The target is a DUF4325 domain-containing protein from Streptococcus, possibly a single domain of it: MKEIKLTFKKTYISLAGNPEGKEIFKNQIKPYIQDEEKIKLIFPPEIENVASSFFQGLFEEELEKIGKKRVESKYTLVFENENLDYSIKEAID

The starting design is a 91-residue minibinder: MKTVTVNLANPSETFDLPNVTVTAKFYEFSDGDLEVYLILDFPDGRGDMMGDVILSPDETEKEAEIDNLTMIATLDPNSELKDVTVEVAEN

Backbone model:
Amino acid sequence: MKEIKLTFKKTYISLAGNPEGKEIFKNQIKPYIQDEEKIKLIFPPEIENVASSFFQGLFEEELEKIGKKRVESKYTLVFENENLDYSIKEAID
Amino acid sequence: MKTVTVNLANPSETFDLPNVTVTAKFYEFSDGDLEVYLILDFPDGRGDMMGDVILSPDETEKEAEIDNLTMIATLDPNSELKDVTVEVAEN
Repeated sequence: MKEIKLTFKKTYISLAGNPEGKEIFKNQIKPYIQDEEKIKLIFPPEIENVASSFFQGLFEEELEKIGKKRVESKYTLVFENENLDYSIKEAID
Repeated sequence: MKTVTVNLANPSETFDLPNVTVTAKFYEFSDGDLEVYLILDFPDGRGDMMGDVILSPDETEKEAEIDNLTMIATLDPNSELKDVTVEVAEN
């Protein structure tokens, strides 16, 4: 399983915006993944909330490429903030 | 209170309030829904992305409360560029 720790320009407490999610995928995920690989995405501890629009942008290209069921199987979300517990199913719903 | 306009041609506007720099952002989904949100930049190096509202084609106004800010996004239904006026005020 490949682990990708997401990084941000500032100490963001909340994430939102479809374009913001798209940029993270394009710059931090897409260059380092293959189609058949299991991926763990690690969110830094300062993140306390993630809006659905951010997740939609983050996974849009993968959902179009391999479909919802395969994205659910491929990705595991990990939040270093112990108060967050979004599943991949919730993120792409 | 500050007011800016974002749209298809100008999807980002940055302005200052007394305690925060705000960037209003605009995005059009393929189904025609419009997303408006704020990126907040604080003097101490913190940031936030908040106020995320979705305007569907038959909606002209949405409001969000963000920490100590209130945002009102208003779509001009006659604008070819889909002008959204974004009002931001500190509470």

The site comprises a target loop from Lys10 to Gly17 and the helical residues Asn18, Pro19, Glu20, Lys22 and Ser53. The binder's fifth strand pairs with the loop through backbone hydrogen bonds, while side chains from its third and fourth strands reach the helical part. All structures and binding outcomes here are computed estimates, and none has been measured. Each candidate is built from the running best, initially the starting design, and compared with it.

The first candidate changes Glu35 to Phe and Gly47 to Pro. Glu35, on strand 4, lies against the target's Gly17 and hydrogen-bonds to Ser53 and the Asn18 backbone. Gly47, on strand 5, pairs with the target's Thr11 and Ile13 backbone. The change seems to hurt predicted binding badly, and no reliable pose emerges. Phenylalanine cannot make glutamate's hydrogen bonds, and proline lacks the amide hydrogen used in strand pairing, so either could be responsible.

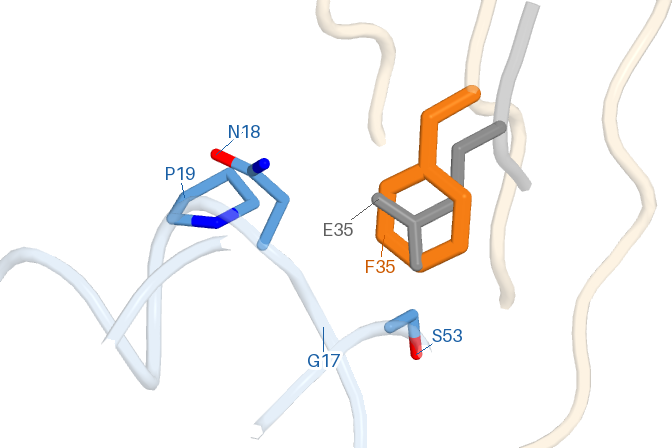
Glu35 to Phe near the target's Gly17, Asn18, Pro19 and Ser53, with the old side chain gray, the new one orange and target residues blue. These views use one predicted model apiece and draw its polar contacts as dashes; some don't hold up in repeat predictions, and the text doesn't count them.

Next comes Met50 to Gly, at a strand 5 position with no steady target contact. Computed against the running best, the outcome is strongly positive for binding, and this candidate takes over. Gly50 only grazes the target's Ala16, which hardly explains the gain. Removing bulk may let the strand settle against the loop.

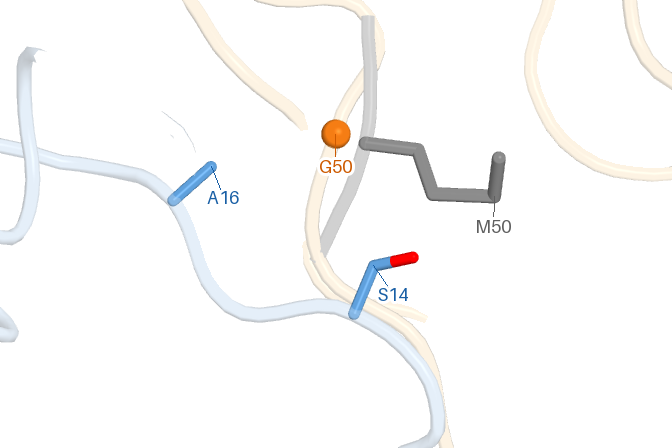
Met50 to Gly beside the target's Ser14 and Ala16.

Gly47 to Val adds a branched side chain where the binder pairs with the target's Thr11 and Ile13. This variant is expected to bind far more weakly than the running best. Val47 keeps the pairing and touches the target's Lys10 and Tyr12. The binder's Asp41 trades packing against Lys10 for a salt bridge, and its Gly45 loses a backbone bond to Thr11. Valine may be too bulky here despite its added contacts.

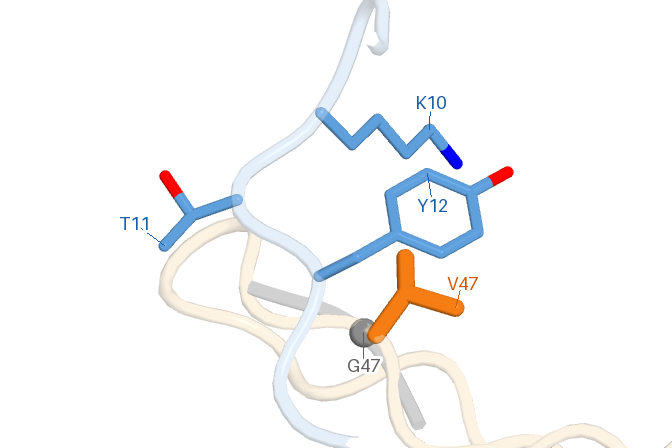
Gly47 to Val with the target's Lys10, Thr11 and Tyr12.

Asp52 to Lys reverses the charge of a binder loop residue that hydrogen-bonds to the target's Ser53. With this substitution, predicted binding weakens sharply, and the complex cannot be modelled with confidence. Lysine is longer and cannot accept a hydrogen bond through its side chain, so it probably cannot serve as the serine's partner.

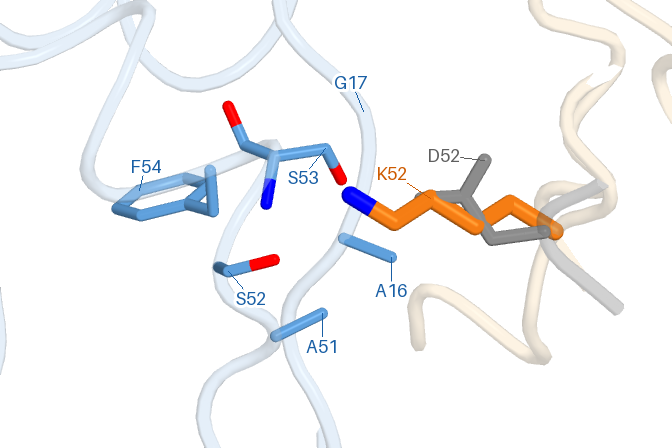
Asp52 to Lys, laid onto the earlier pose, near the target's Ala16, Gly17 and Ser53.

Met49 to Phe alters a strand 5 residue that nestles among the target's Tyr12, Leu15, Ala16 and Glu20 and pairs with the Ser14 backbone. The change seems to hurt greatly in the prediction. Phe49 keeps most of those neighbors but loses Ala16 and the Ser14 pairing. Despite new polar contacts elsewhere, the binder's Gly45 and Gly47 also lose their backbone bonds to the loop. A rigid ring apparently pries apart strands that flexible methionine allows to meet.

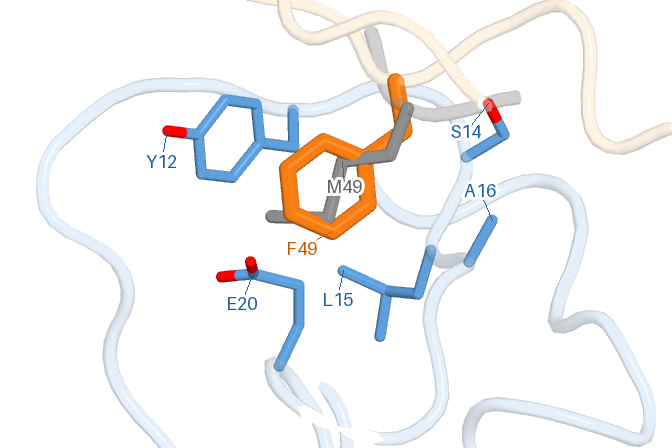
Met49 to Phe among the target's Tyr12, Ser14, Leu15, Ala16 and Glu20.

Another candidate combines Asp41 to Trp with Gly47 to Phe. Asp41, on strand 4, rests against the target's Lys10, near the backbone pairing at Gly47. The computed outcome is strongly negative for binding, with no dependable pose. The rings may crowd this end of the loop, and an acid near the lysine is gone, but these effects cannot be separated.

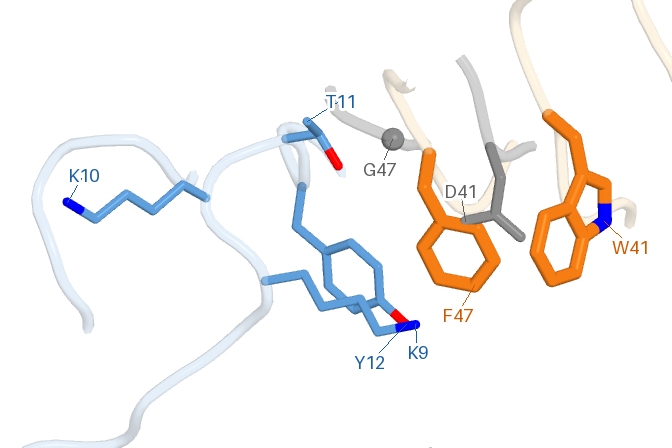
Asp41 to Trp and Gly47 to Phe near the target's Lys10, Thr11 and Tyr12.

Tyr37 to Ile is then paired with Gly47 to Glu, again at the strand pairing. Tyr37, on strand 4, covers the target's Gly17, Pro19 and Glu20 and hydrogen-bonds to Glu20. The variant is expected to bind far more weakly, and its placement is uncertain. Isoleucine lacks tyrosine's reach and hydroxyl, while glutamate adds bulk and charge at position 47. Either might suffice.

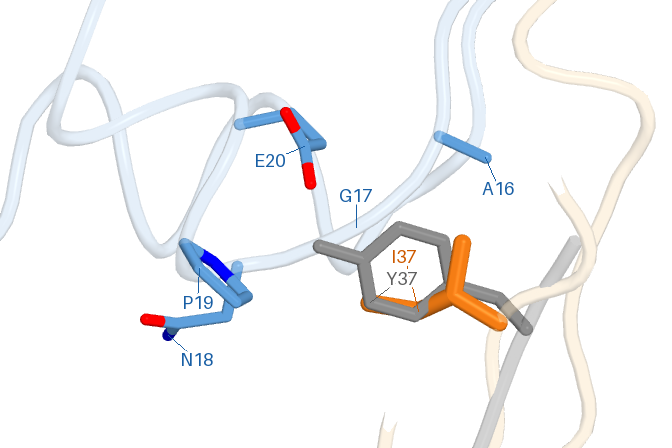
Tyr37 to Ile near the target's Gly17, Pro19 and Glu20.

Ile39 to Ala shortens a strand 4 side chain that touches the target's Tyr12 in the running best. With alanine, modelled binding weakens greatly and no convincing complex forms. The lost hydrophobic bulk may have supported both the tyrosine and the binder's own sheet.

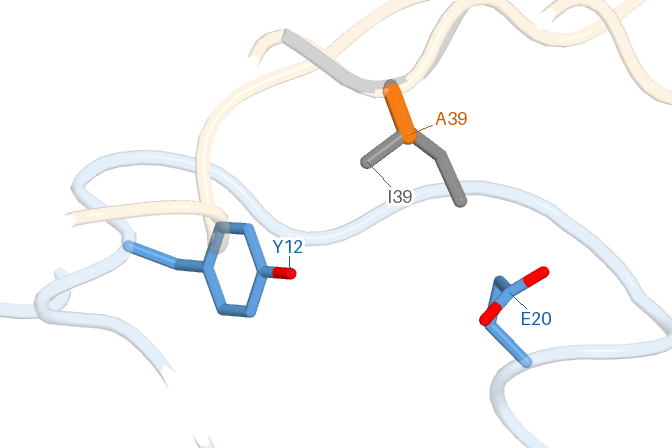
Ile39 to Ala, laid onto the earlier pose, with the target's Tyr12 and Glu20.

Gly47 to Tyr places a ring at the pairing with the target's Thr11 and Ile13. The change seems to hurt predicted binding severely. Tyr47 reaches the target's Lys10 and Tyr12, but its backbone bonds disappear, as do the binder's Gly45 bond to Thr11 and Asp41 contact with Lys10. The ring probably holds the strands apart.

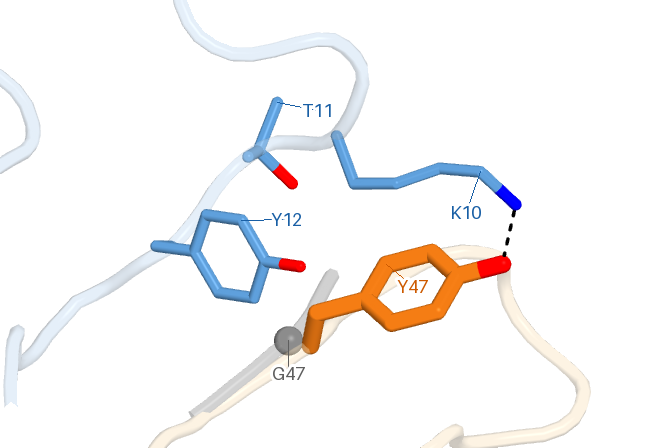
Gly47 to Tyr with the target's Lys10, Thr11 and Tyr12.

Gly47 to Ile gives the same backbone-paired position a branched, aliphatic side chain. The computed result is strongly negative for binding. Ile47 retains the pairing and touches the target's Lys10 and Tyr12, while the binder's Asp41 switches to a salt bridge with Lys10. The contacts do not explain the loss, though crowding is plausible, as with valine.

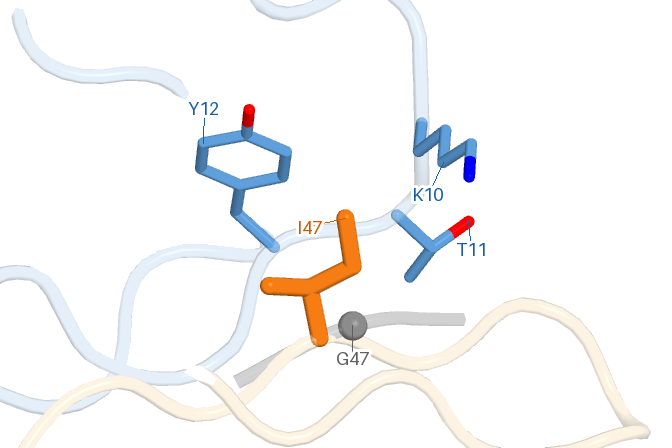
Gly47 to Ile with the target's Lys10, Thr11 and Tyr12.

Gly47 to Ile returns alongside Asp83 to Thr, in a binder loop with no steady target contact. This variant is predicted to bind far more weakly than the running best. Ile47 stays paired and touches the target's Tyr12, but the binder's Asp41 and Gly45 lose their hold on Lys10 and Thr11. Thr83 stays clear of the target and offers no apparent rescue.

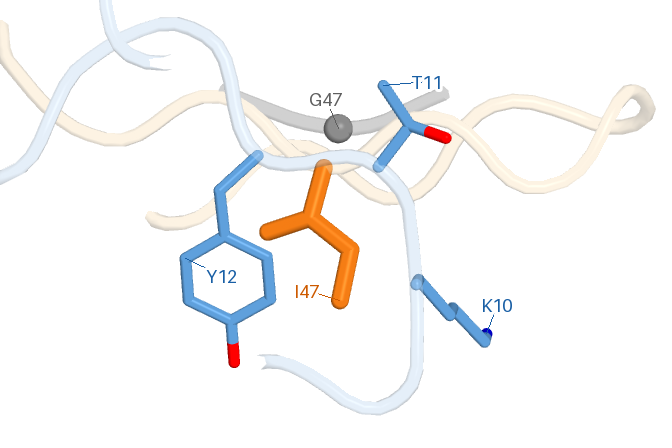
Gly47 to Ile, in the double variant, with the target's Lys10, Thr11 and Tyr12.

Asp48 to Glu and Asp52 to Asn are both conservative substitutions. Asp48, on strand 5, touches the target's Ile13 and hydrogen-bonds to Ser14, while Asp52 bonds to Ser53. With the pair, predicted binding weakens sharply. Glu48 keeps only the Ile13 contact, and Asn52 merely brushes the target's Ala16, Ala51 and Ser53. These hydrogen bonds seem sensitive to length and charge, although which loss matters is unresolved.

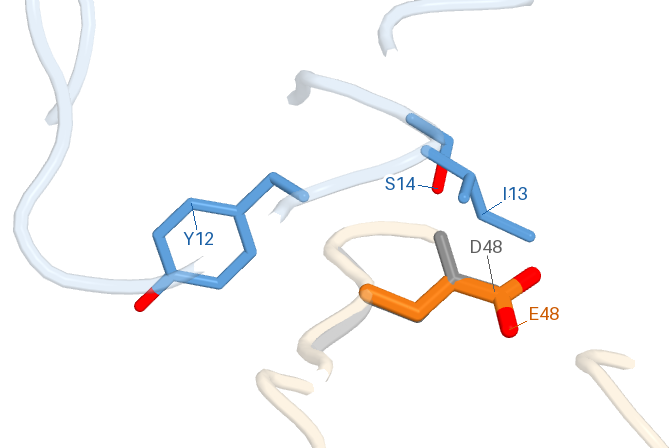
Asp48 to Glu beside the target's Tyr12, Ile13 and Ser14.

Tyr27 to Leu replaces a strand 3 ring that lies over the target's Asn18 and Pro19 and hydrogen-bonds to Lys22. The change seems to hurt considerably in the model. Leu27 has no steady target contact, and the binder's Asp41 and Gly45 also let go of Lys10 and Thr11. Losses so far apart suggest that the whole binder shifts.

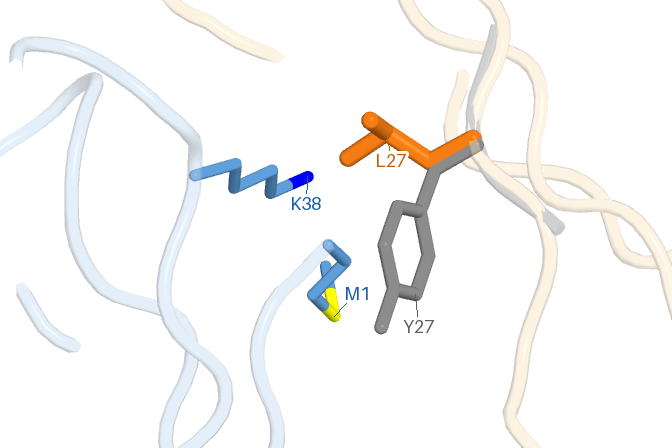
Tyr27 to Leu, with the old binder laid onto the new pose and the target's Met1 and Lys38 drawn.

Asp48 to Met is combined with Asp58 to Arg. Asp48 contacts the target's Ile13 and Ser14, whereas Asp58 sits in a loop without steady target contact. The computed outcome is positive for binding, and this becomes the running best. Met48 gives up the Ser14 hydrogen bonds but still touches Ile13, and the binder's Met49 gains a backbone hydrogen bond to Ser14. Methionine may suit the hydrophobic isoleucine better than either acid does. Arg58 makes no steady contact but changes the binder's charge, so neither substitution earns sole credit.

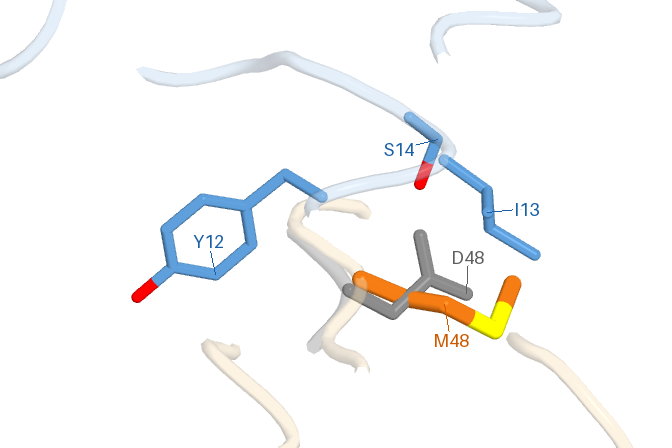
Asp48 to Met beside the target's Tyr12, Ile13 and Ser14.

Arg46 to Lys alters a strand 5 residue that only skims the target's Thr11. The variant is expected to bind on par with the running best, which is retained. Lys46 lightly touches the target's Lys10 and Thr11, and the flat result probably reflects one long, positive side chain replacing another at the periphery.

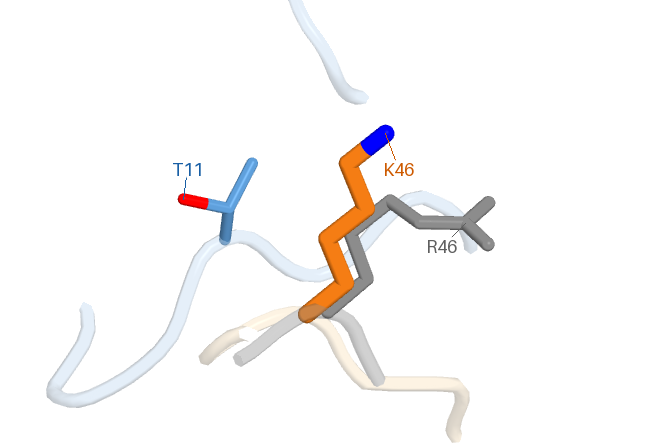
Arg46 to Lys near the target's Thr11.

Glu35 to Tyr replaces the acid that touches the target's Gly17 and bonds to Ser53 and the Asn18 backbone. With tyrosine, predicted binding weakens greatly. Tyr35 contacts and hydrogen-bonds to both Gly17 and Ser53, but loses Asn18. Exposed backbone amides at the start of a helix favor a negative charge, which may be what tyrosine fails to supply.

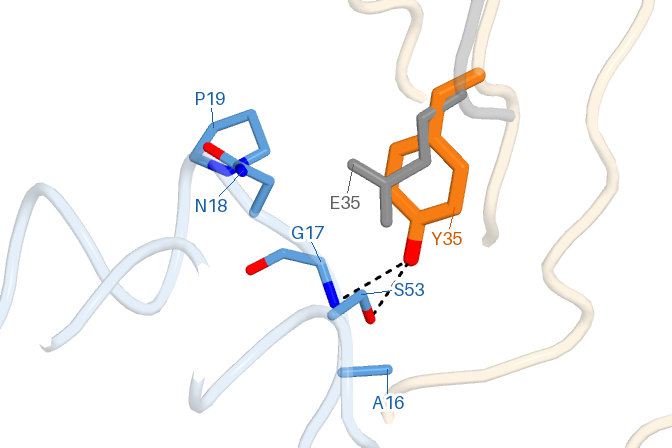
Glu35 to Tyr near the target's Gly17, Asn18, Pro19 and Ser53.

Tyr27 to Leu is now tried on the design carrying Met48 and Arg58, where the tyrosine still contacts the target's Asn18, Pro19 and Lys22. The change seems to hurt predicted binding, though less than before. Leu27 stays against Asn18 and Pro19, and the binder's Asp52 gains a bond to the target's Gly17 backbone. The Lys22 bond is lost in both backgrounds, suggesting that tyrosine's hydroxyl and reach matter.

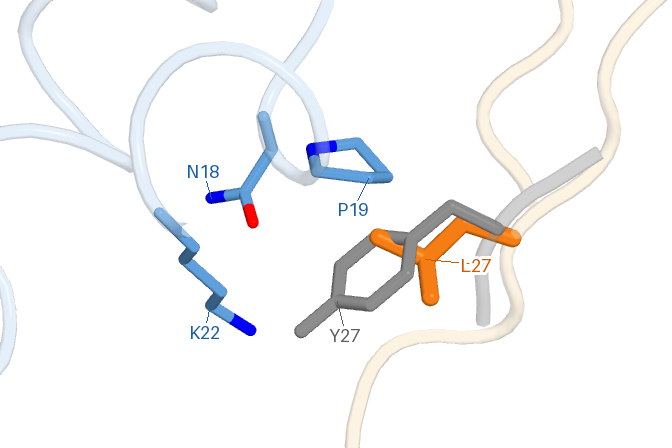
Tyr27 to Leu with the target's Asn18, Pro19 and Lys22.

Glu35 to Met puts a neutral side chain of similar length in place of the acid bonded to the target's Asn18 and Ser53. The computed outcome is negative for binding. Met35 rests against the target's Gly17 and Ser53 without hydrogen bonds, although the binder's Asp52 again bonds to the Gly17 backbone. As with tyrosine, the missing carboxylate is the likely cause.

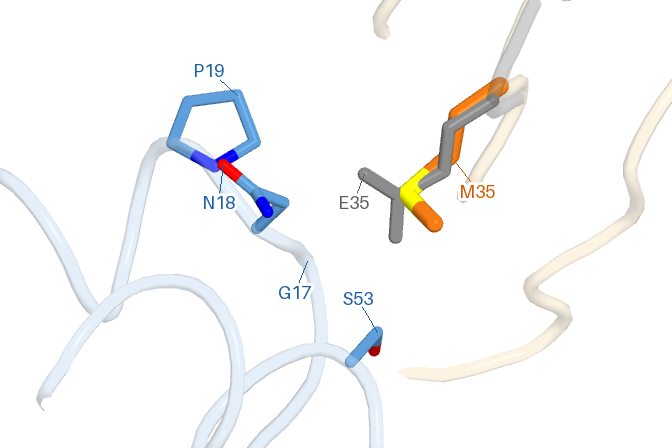
Glu35 to Met near the target's Gly17, Asn18, Pro19 and Ser53.

Gly47 to Ala adds a methyl group at the pairing with the target's Thr11 and Ile13. This variant is predicted to bind more strongly, and it becomes the running best. Ala47 keeps the pairing and touches the target's Lys10 and Tyr12. The binder's Asp41 gains a salt bridge to Lys10, while Ile39 loses Tyr12 and Gly45 loses Thr11. Valine made much the same contacts, so size probably makes the difference: a methyl fills the space without crowding it. The larger residues, however, were tested before Met48 and Arg58 were present.

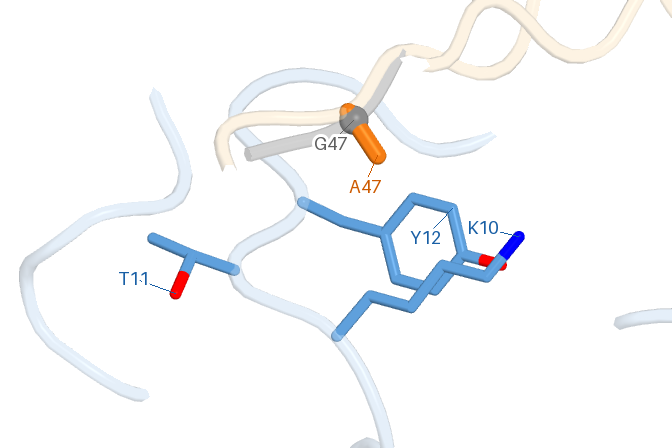
Gly47 to Ala with the target's Lys10, Thr11 and Tyr12.

The overall best carries Gly47 to Ala, Asp48 to Met, Met50 to Gly and Asp58 to Arg. Its interface is modelled with confidence, and it is predicted to bind far better than the starting design: MKTVTVNLANPSETFDLPNVTVTAKFYEFSDGDLEVYLILDFPDGRAMMGGDVILSPRETEKEAEIDNLTMIATLDPNSELKDVTVEVAEN

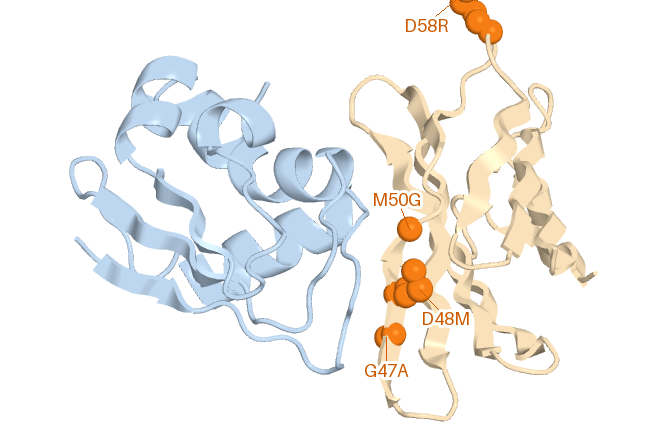
The final complex, with the target pale blue, the binder pale orange and side chains that differ from the start as orange spheres.

The predictions favor a binder whose strand lies close along the target's loop, pairing with Thr11, Ile13 and Ser14. That strand does best with alanine at position 47, flexible methionine at 49 and glycine at 50. Methionine at 48 may suit the target's Ile13, though it was tested only with Arg58. Nearby, the predictions favor keeping hydrophobic bulk at binder position 39, and Asp41 offers a partner for the target's Lys10.

On the helical side, they favor the binder's Glu35 at the Asn18 backbone, Asp52 at Ser53, and Tyr27 over Pro19 and within reach of Lys22. Tyr37 bonds to the target's Glu20 and appears worth keeping, although it was never changed alone. They disfavor anything larger than alanine at 47, a phenylalanine ring at 49, loss of the acids at 35 and 52, and a shorter, nonpolar side chain at 27.